# Side-chain changes in a minibinder against an AbiV family protein

The target is an AbiV family abortive infection protein from Microbacteriaceae.

Target sequence: MGNFEGLNQRQAIALIEEMDSAKHLLAYGERTVRSAAFADTTRDPILTMLSIGVEKLLKVAVGLVALDESGAWPTQTVMKREFGHGVVKLDGLLREKLRAGIGDKSSYAQGWFAKVETDPVWPILLDALDAYGRSGRFYNLDLLADEPQSWDSPSAQWTLVENCAIDASPELQALRDAGFAGDMAAFNRLTRGTNTAIADSLHRWWEAIAVLGRHGLMGEHNKAFGFEVHPNAVGRQIEGDAQ

Starting binder sequence: METLEEIAEYILQLFRFAKNDDNLSPEKFKKIIELIKKLIKILKDNGYDNVMKLAKIEYELEELEEIYKERKR

Computed backbone of the complex, before any changes:
């Protein structure tokens, strides 16, 4: 029995290419978050890479669950109708499947699932990526065309993510207080620490998806997914090892 | 020694963090506004030449003062 039972050869090649695309978008997006000096100059590249990378990874994961349950990859009509275009919905669907199966898995796997379930930053980051991917990337063009807006600007959404990360950290709150008091270097450290917290939230979610895939939560015949998309599978860039 | 552009970016960071911190006391908020005004004066006195960014900073100061009035109750 091979990996990804139920796919023909053309589908298997497409799946491998999609996993490769997803993991590289996540890796470059995460690196960009960790290295960003000013949100105004890096926000749109970050949101672009991550909204696409997260959507791709989630669609692959949900597709693998469906492949395992039904023996066939979902049709485009099913993907559009039942899973939508929003990463919040996709994450929720995957979470339901993971939660249903996690109780039978090792304490190691359960620990990874719990890290994501208790992460206060991830839901807010996911909301920002969802808004950007659906329509937020054209926010200013829509405003110039005098069109109604259904979401806050990408800038406002990213500010919510940053504030959530700061509110979860007494150390970051202390840096914010120092910045308000005239310490310009404190705001620089606040920015880097906040970016690190956001990138760590993304990384925990991403690694958890991979680990849970390795443990068969997206199908016993789909475990290769967890090895293929794991953050370590991107490989160490020439100078990209920030550990 | 900070450059004028670094000072302008610091002003923008002050706006950003102050606007979204619901827990700032009116006293701290007022001190932040006073700091921003002092920094704007430094930019103008030293010939800061990014006219559009300075205009944005002046506009954002007006917005922040309105937020302060609303929170001061």
């Amino acid at each position: 029995m091979g990996n990804f039972e139920g796919l023909n050869q053309r589908q298997a090649i497409a799946l491998i290419e999609e996993m490769d695309s997803a993991k590289h978008l996540l890796a470059y997006g995460e690196r960009t978050v960790r290295s960003a000096a000013f949100a105004d100059t890096t926000r749109d590249p970050i949101l672009t890479m991550l909204s696409i990378g997260v959507e791709k990874l989630l669609k692959v994961a949900v597709g693998l669950v469906a492949l395992d349950e039904s023996g066939a990859w979902p049709t485009q009509t099913v993907m559009k109708r039942e899973f939508g275009h929003g990463v919040v919905k996709l994450d929720g669907l995957l979470r339901e499947k993971l939660r249903a199966g996690i109780g039978d898995k090792s304490s190691y796997a359960q620990g990874w699932f719990a890290k994501v379930e208790t992460d206060p930053v991830w839901p807010i980051l996911l909301d920002a990526l969802d808004a950007y991917g659906r329509s937020g990337r054209f926010y200013n063009l829509d405003l110039l065309a005098d069109e109604p807006q259904s979401w806050d600007s990408p800038s406002a959404q990213w500010t919510l993510v940053e504030n959530c990360a700061i509110d979860a950290s007494p150390e970051l709150q202390a840096l914010r207080d120092a910045g308000f008091a005239g310490d310009m270097a404190a705001f620089n450290r606040l920015t880097r620490g906040t970016n690190t917290a956001i990138a760590d939230s993304l990384h925990r979610w991403w690694e958890a998806i991979a680990v849970l895939g390795r443990h068969g939560l997206m199908g016993e015949h789909n475990k290769a997914f967890g090895f293929e998309v794991h953050p370590n599978a991107v490989g160490r860039q020439i100078e990209g090892d920030a550990q | 020694m900070e450059t004028l552009e670094e000072i302008a970016e610091y002003i923008l960071q002050l706006f950003r963090f102050a606007k979204n911190d619901d827990n700032l006391s009116p006293e701290k908020f007022k001190k932040i506004i006073e700091l921003i005004k002092k920094l704007i004066k430094i930019l103008k006195d030293n010939g800061y030449d990014n006219v559009m960014k300075l205009a944005k900073i002046e506009y954002e100061l007006e917005e922040l003062e309105e937020i302060y009035k609303e929170r001061k109750r």

All structures and binding outcomes described here come from computation, not from experiment.

## The binder's first helix

Round 1 applies Leu14→Val + Phe17→Glu to the starting binder, the initial template. Both original residues rest against target Phe180 and Phe187, and Phe17 also reaches target Ile166 and Leu190. Predicted binding is greatly reduced. The variant cannot be placed reliably, plausibly because a shorter side chain and a carboxylate together suit this hydrophobic patch poorly.

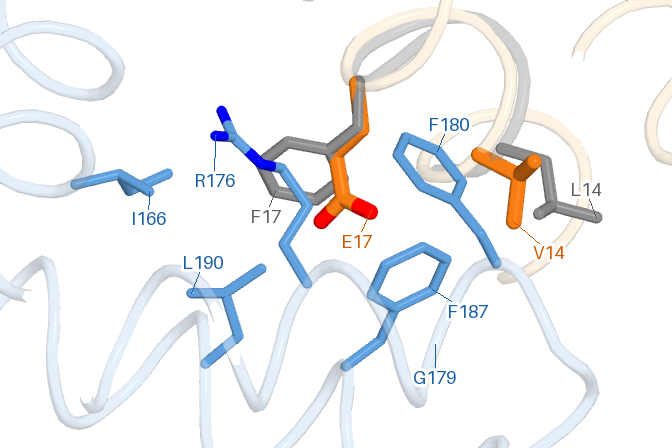
Leu14→Val + Phe17→Glu laid onto the template's pose, with old side chains gray, new ones orange and target residues, including Phe180 and Phe187, blue. Here and below, any dashes link polar atoms that lie close in one sampled model; some don't hold up in repeat predictions, and the text doesn't count them.

Round 2 makes Asn20→His + Lys31→Gln. Asn20 touches target Thr159, while Lys31 has no lasting contact. The pair is predicted to be helpful and enters the template. His20 spans target Ala156 and Thr159, and binder Arg16 gains a hydrogen bond to the latter, although binder Asp21 loses its salt bridge to target Arg176. The imidazole's wider coverage may explain the gain, but its effect is not isolated.

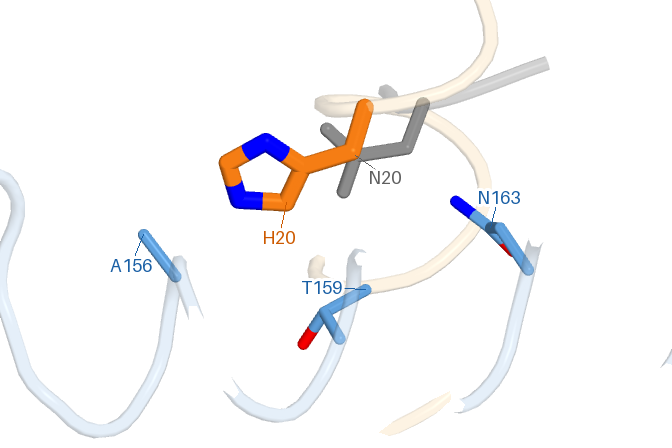
Asn20→His beside target Ala156, Thr159 and Asn163.

In round 3, Tyr10→Phe + Phe17→Ile alters two aromatics. Tyr10 hydrogen-bonds to the target backbone at Gly179 and lies against Gly182, Met184 and Phe187, while Phe17 covers the hydrophobic patch. Predicted affinity is much lower. Phe10 keeps the packing without the hydrogen bond, and Ile17 meets target Arg176 but loses Glu162, Ile166 and Leu190. Both the missing hydroxyl and the shorter reach could contribute.

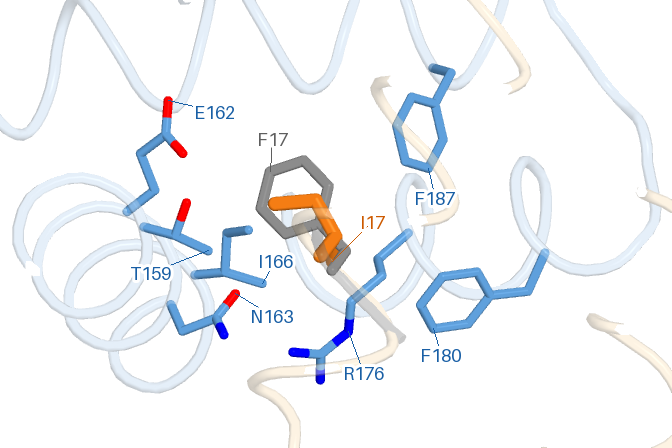
Phe17→Ile among target Ile166, Arg176, Phe180 and Phe187.

Round 4, Phe15→Leu + Glu34→Asp, concerns binder residues with no persistent target partner. It is expected to enhance affinity, and both changes are carried forward. Neither new residue engages the target, so the contacts leave the gain unexplained.

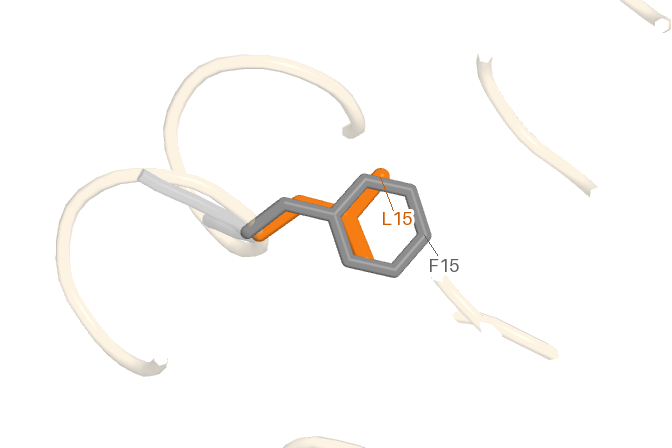
Phe15→Leu, with no target residue near enough to draw.

## Polar contacts and the rim

Round 5 introduces Glu2→Trp + Arg16→Ser. Glu2 touches target Met184, and Arg16 forms a salt bridge with target Glu162 and a hydrogen bond with Thr159. The changes are predicted to weaken binding sharply. Trp2 spreads over target Met184, Ala185 and Asn188, while Ser16 keeps only the hydrogen bond. The added surface may be too little to repay the lost charge pair.

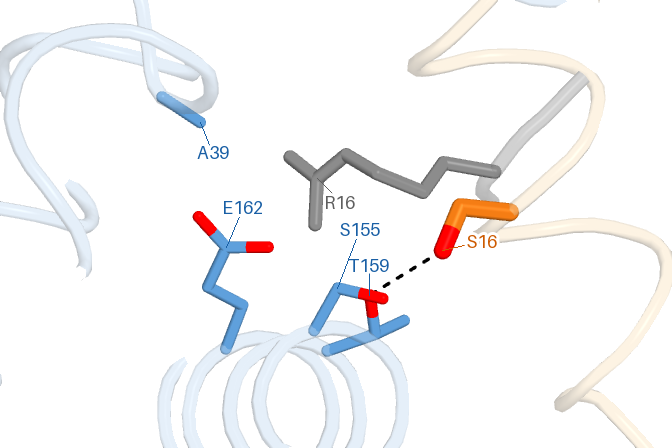
Arg16→Ser near target Thr159 and Glu162.

Round 6 combines Tyr10→Met + Asp21→His. In the current template, Tyr10 hydrogen-bonds to the target backbone at Gly179, Gly182 and Asp183, and Asp21 grazes target Arg176 and Phe180. Predicted affinity is far lower. Met10 retains only target Phe187, while His21 hydrogen-bonds to target Arg176. Methionine lacks both ring and hydroxyl, a loss that probably outweighs the new bond.

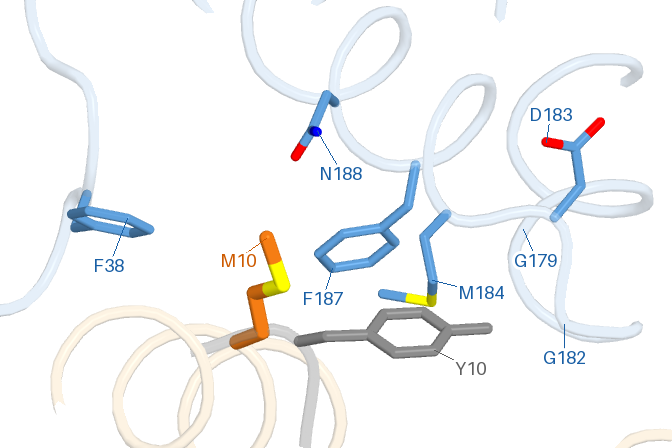
Tyr10→Met beside target Gly179, Gly182, Asp183, Met184 and Phe187.

His20→Tyr + Glu58→Tyr follows in round 7. His20 lies against target Ala156 and Thr159, its backbone bonded to target Asn163, whereas Glu58 makes no consistent contact. The pair is predicted to be very harmful. No dependable binding geometry emerges, so crowding by Tyr20 cannot be distinguished from an effect of Tyr58 on the binder's third helix.

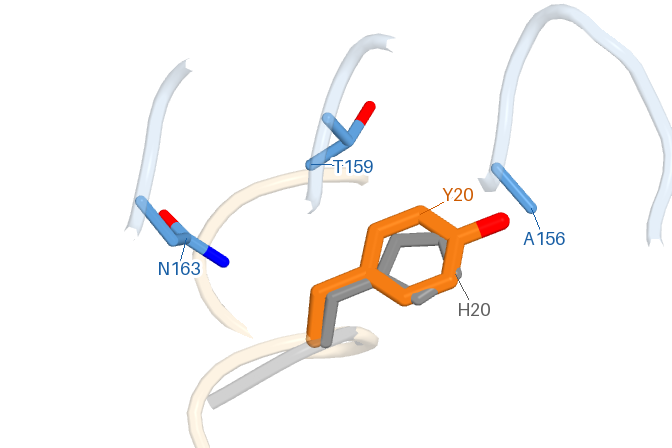
His20→Tyr laid onto the template's pose, near target Ala156, Thr159 and Asn163.

Round 8 makes Glu2→Asp + Ile32→Met, at residues touching target Met184 and Phe180, respectively. Predicted binding is essentially unchanged, and the template stays. Asp2 leaves the target, whereas Met32 keeps the isoleucine's partner. This suggests that the contact at binder position 2 is dispensable and that position 32 accepts another hydrophobic residue.

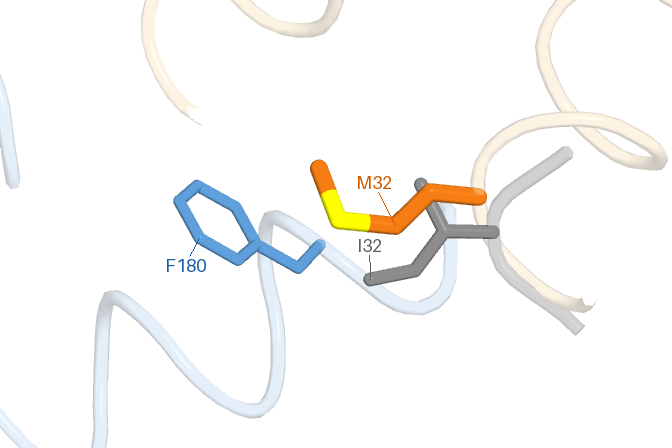
Ile32→Met next to target Phe180.

In round 9, Glu9→Ile + Tyr10→Leu replaces the backbone-bonding tyrosine and a glutamate that touches target Phe38 near the like charge of target Asp40. This is expected to reduce affinity severely. The binder's placement becomes uncertain, and any relief of repulsion is perhaps outweighed by losing the tyrosine's ring and hydroxyl.

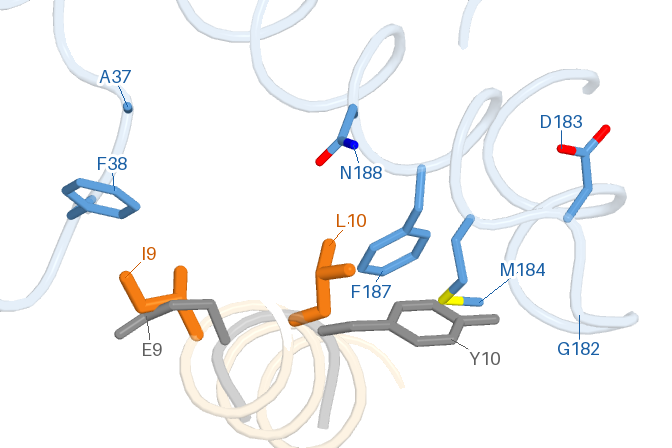
Glu9→Ile + Tyr10→Leu with target Phe38, Gly182, Met184 and Phe187.

Round 10 brings Glu2→Pro + Asn23→Lys to the binder's loops, where Glu2 meets target Met184 and Asn23 has no regular partner. Predicted binding is improved, and the variant becomes the template. Pro2 keeps the contact, Lys23 stays free, and binder Leu12 and Gln13 now reach target Phe38. Binder Glu9 is also no longer close to target Asp40. A small repositioning of the first helix may be responsible, though neither change can be credited alone.

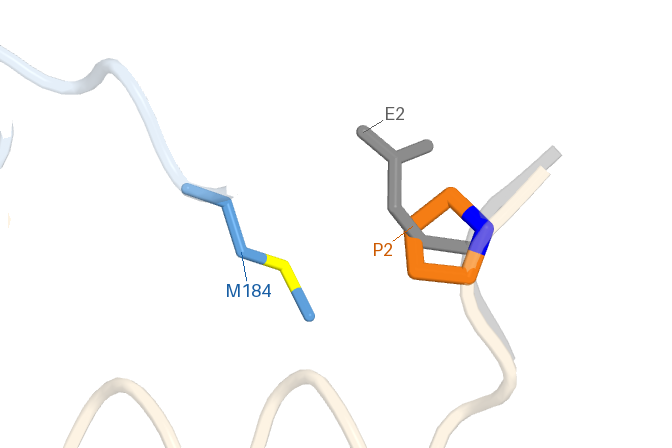
Glu2→Pro beside target Met184.

## Around target Glu162 and Phe180

Round 11 pairs Arg16→Leu + Phe17→Tyr. Arg16 bonds to target Thr159 and Glu162, and Phe17 nestles among target Glu162, Ile166, Phe180 and Phe187. Predicted affinity is lower. Tyr17 adds a hydrogen bond to target Glu162, but Leu16 merely brushes the surface. A neutral hydrogen bond seems a poor substitute for the salt bridge.

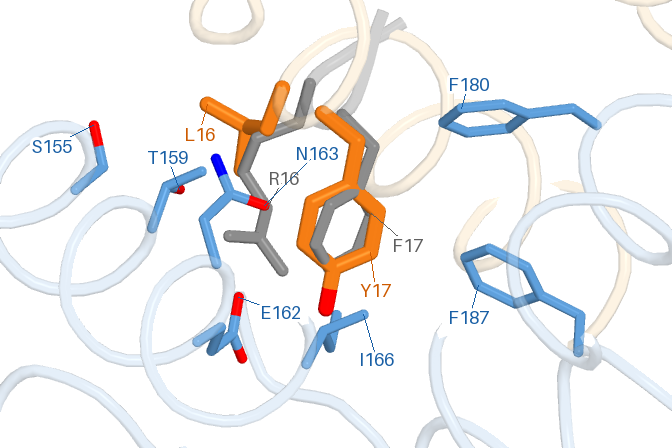
Arg16→Leu + Phe17→Tyr among target Thr159, Glu162, Ile166 and Phe180.

Round 12, Ala18→Ser + Leu24→Phe, centres on target Phe180, which Ala18 skims and Leu24 contacts more fully. The changes are predicted to be strongly harmful. Both new residues touch that ring, yet binder Glu9, Leu12 and Gln13 all lose target Phe38. Extra bulk may tilt the helix, and serine's hydroxyl may fit the nonpolar setting badly.

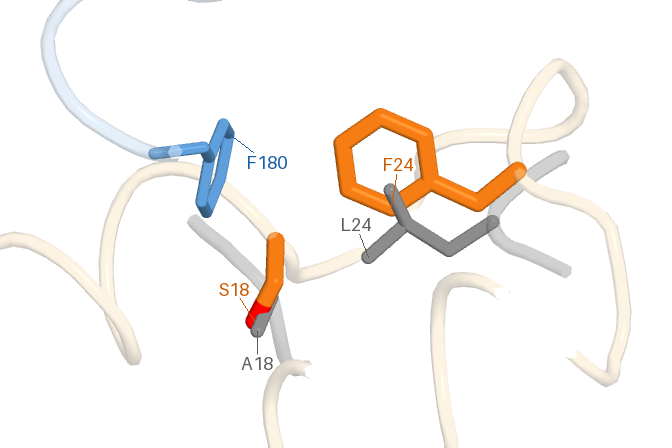
Ala18→Ser + Leu24→Phe around target Phe180.

In round 13, Arg16→Thr + Lys28→Phe exchanges the salt-bridging arginine and a lysine lying against target Phe180. Predicted binding is steeply reduced. Phe28 keeps the lysine's contact, but Thr16 has no stable partner and binder Phe17 loses target Glu162. Threonine is probably too short, besides being uncharged, to replace arginine here.

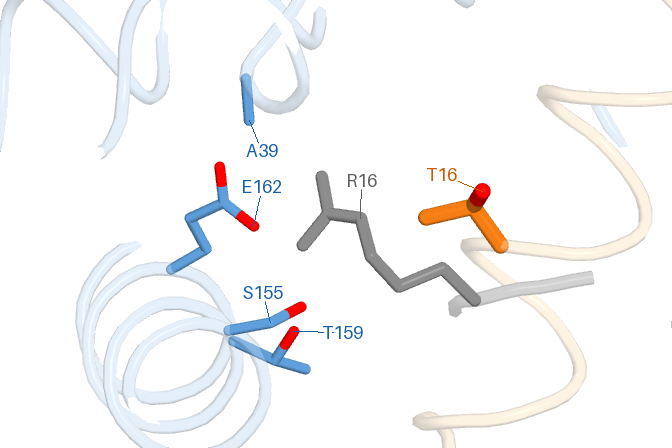
Arg16→Thr near target Ser155, Thr159 and Glu162.

Round 14 makes Ala18→Tyr + His20→Phe, where Ala18 grazes target Phe180 and His20 covers target Ala156 and Thr159. The pair is predicted to weaken binding. Each new ring meets the same partners, but binder Leu14 and Phe17 both lose target Phe187. Added bulk at the edge may disturb the central packing.

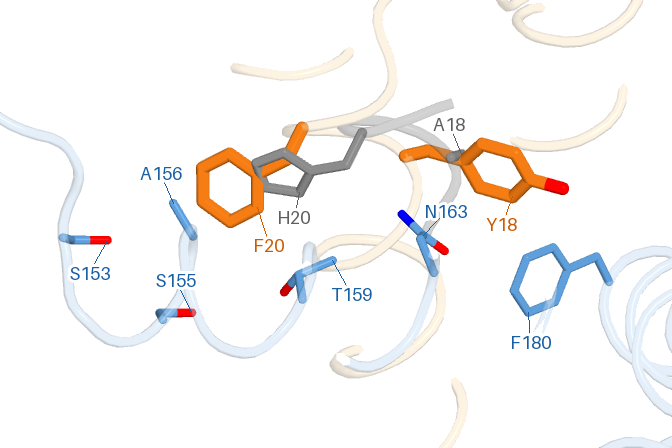
Ala18→Tyr + His20→Phe with target Ala156, Thr159 and Phe180.

## The surface around target Phe187

Round 15 applies Gln13→Arg + Leu14→Val. Gln13 touches target Phe38 and Phe187, and Leu14 sits against target Phe180 and Phe187. The result is lower predicted affinity. Arg13 gives up target Phe38 but hydrogen-bonds to target Asn188, Thr191 and the Phe187 backbone, while Val14 keeps leucine's partners. The contacts offer no clear explanation, although valine may fill the space less well.

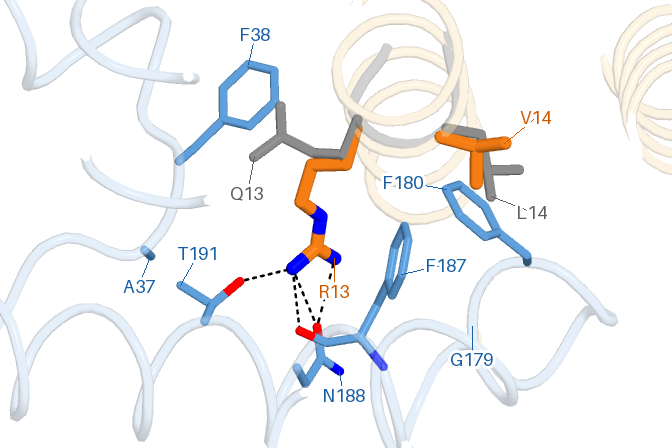
Gln13→Arg + Leu14→Val among target Phe180, Phe187, Asn188 and Thr191.

Round 16 joins Phe17→Leu + Lys53→Arg. Phe17 occupies the hydrophobic patch, and Lys53 only just reaches target Phe38. The pair is predicted to be harmless, but brings no clear gain and is not kept. Leu17 holds target Phe180 and Phe187 while losing Glu162 and Ile166. Compensation may come from Arg53 settling against target Phe38, or from binder Asp21 regaining its salt bridge with target Arg176.

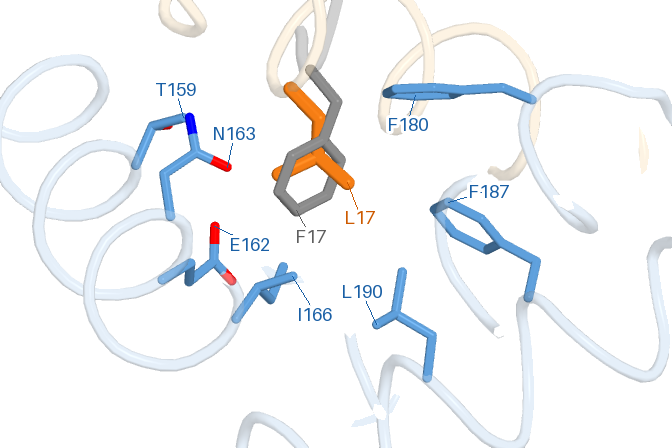
Phe17→Leu facing target Glu162, Ile166, Phe180 and Phe187.

In round 17, Pro2→Ala + Leu14→Tyr replaces the proline on target Met184 and the leucine on target Phe180 and Phe187. These changes are expected to reduce affinity greatly. Ala2 scarcely reaches the target, and although Tyr14 bonds to the backbone of target Gly179, binder Tyr10 loses its packing against target Gly182. Binder Leu12 and Gln13 also leave target Phe38, suggesting that the larger ring displaces its neighbours.

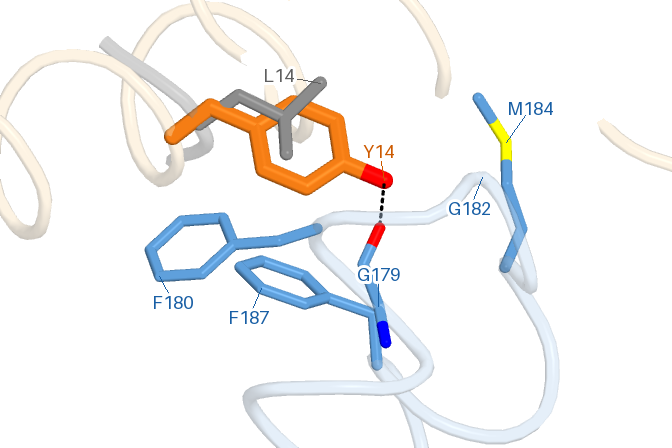
Leu14→Tyr beside target Gly179, Phe180, Gly182 and Phe187.

Round 18 makes Phe17→Leu + Lys28→Arg, at residues that both contact target Phe180. Predicted binding is reduced. Leu17 again holds only target Phe180 and Phe187, and Arg28 trades its ring contact for a glancing one with target Asp177. Comparison with round 16 suggests that Arg28 is costly, that Arg53 masks a cost of Leu17, or both.

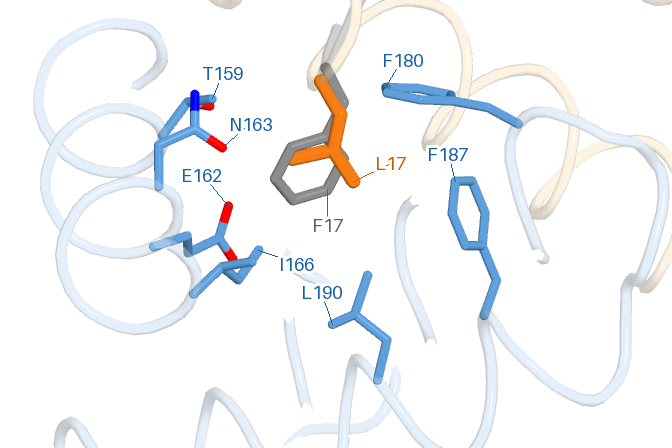
Phe17→Leu with target Ile166, Phe180, Phe187 and Leu190.

## The whole interface

The best design is the template from round 10, carrying Glu2→Pro + Phe15→Leu + Asn20→His + Asn23→Lys + Lys31→Gln + Glu34→Asp. Its interface is modelled with confidence, and its predicted affinity is far higher than that of the starting binder.

Final binder sequence: MPTLEEIAEYILQLLRFAKHDDKLSPEKFKQIIDLIKKLIKILKDNGYDNVMKLAKIEYELEELEEIYKERKR

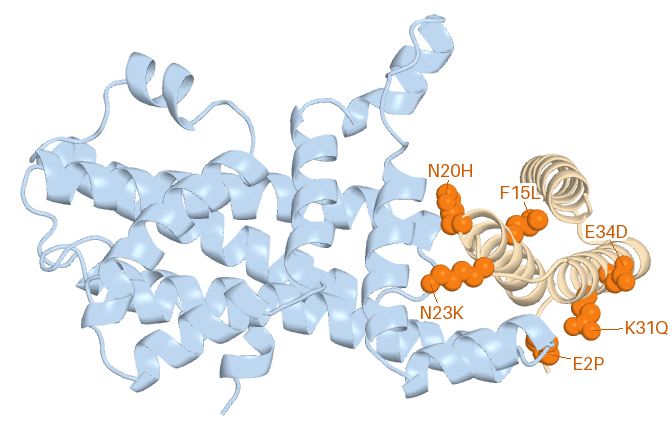
The final complex, with the target pale blue, the binder pale orange and side chains that differ from the start as orange spheres.

The predictions favor a binder whose first helix covers target Phe180 and Phe187 with closely fitted hydrophobic side chains: leucine at position 14 and phenylalanine at 17, where leucine is tolerated in one pairing. Binder Leu24, Lys28 and Ile32 complete the cover of target Phe180. On either side, the predictions favor binder Tyr10, which can bond to the target backbone, and Arg16, long and positive enough to pair with target Glu162. Histidine at binder position 20 and proline at 2 accompany predicted gains at the rim.

Because the changes come in pairs, these preferences remain inferences. The predictions disfavor variants that replace binder Tyr10 or Arg16, shrink or enlarge Leu14, put a charge at 17, or add bulk at 18, 24 or 28, even when new contacts appear.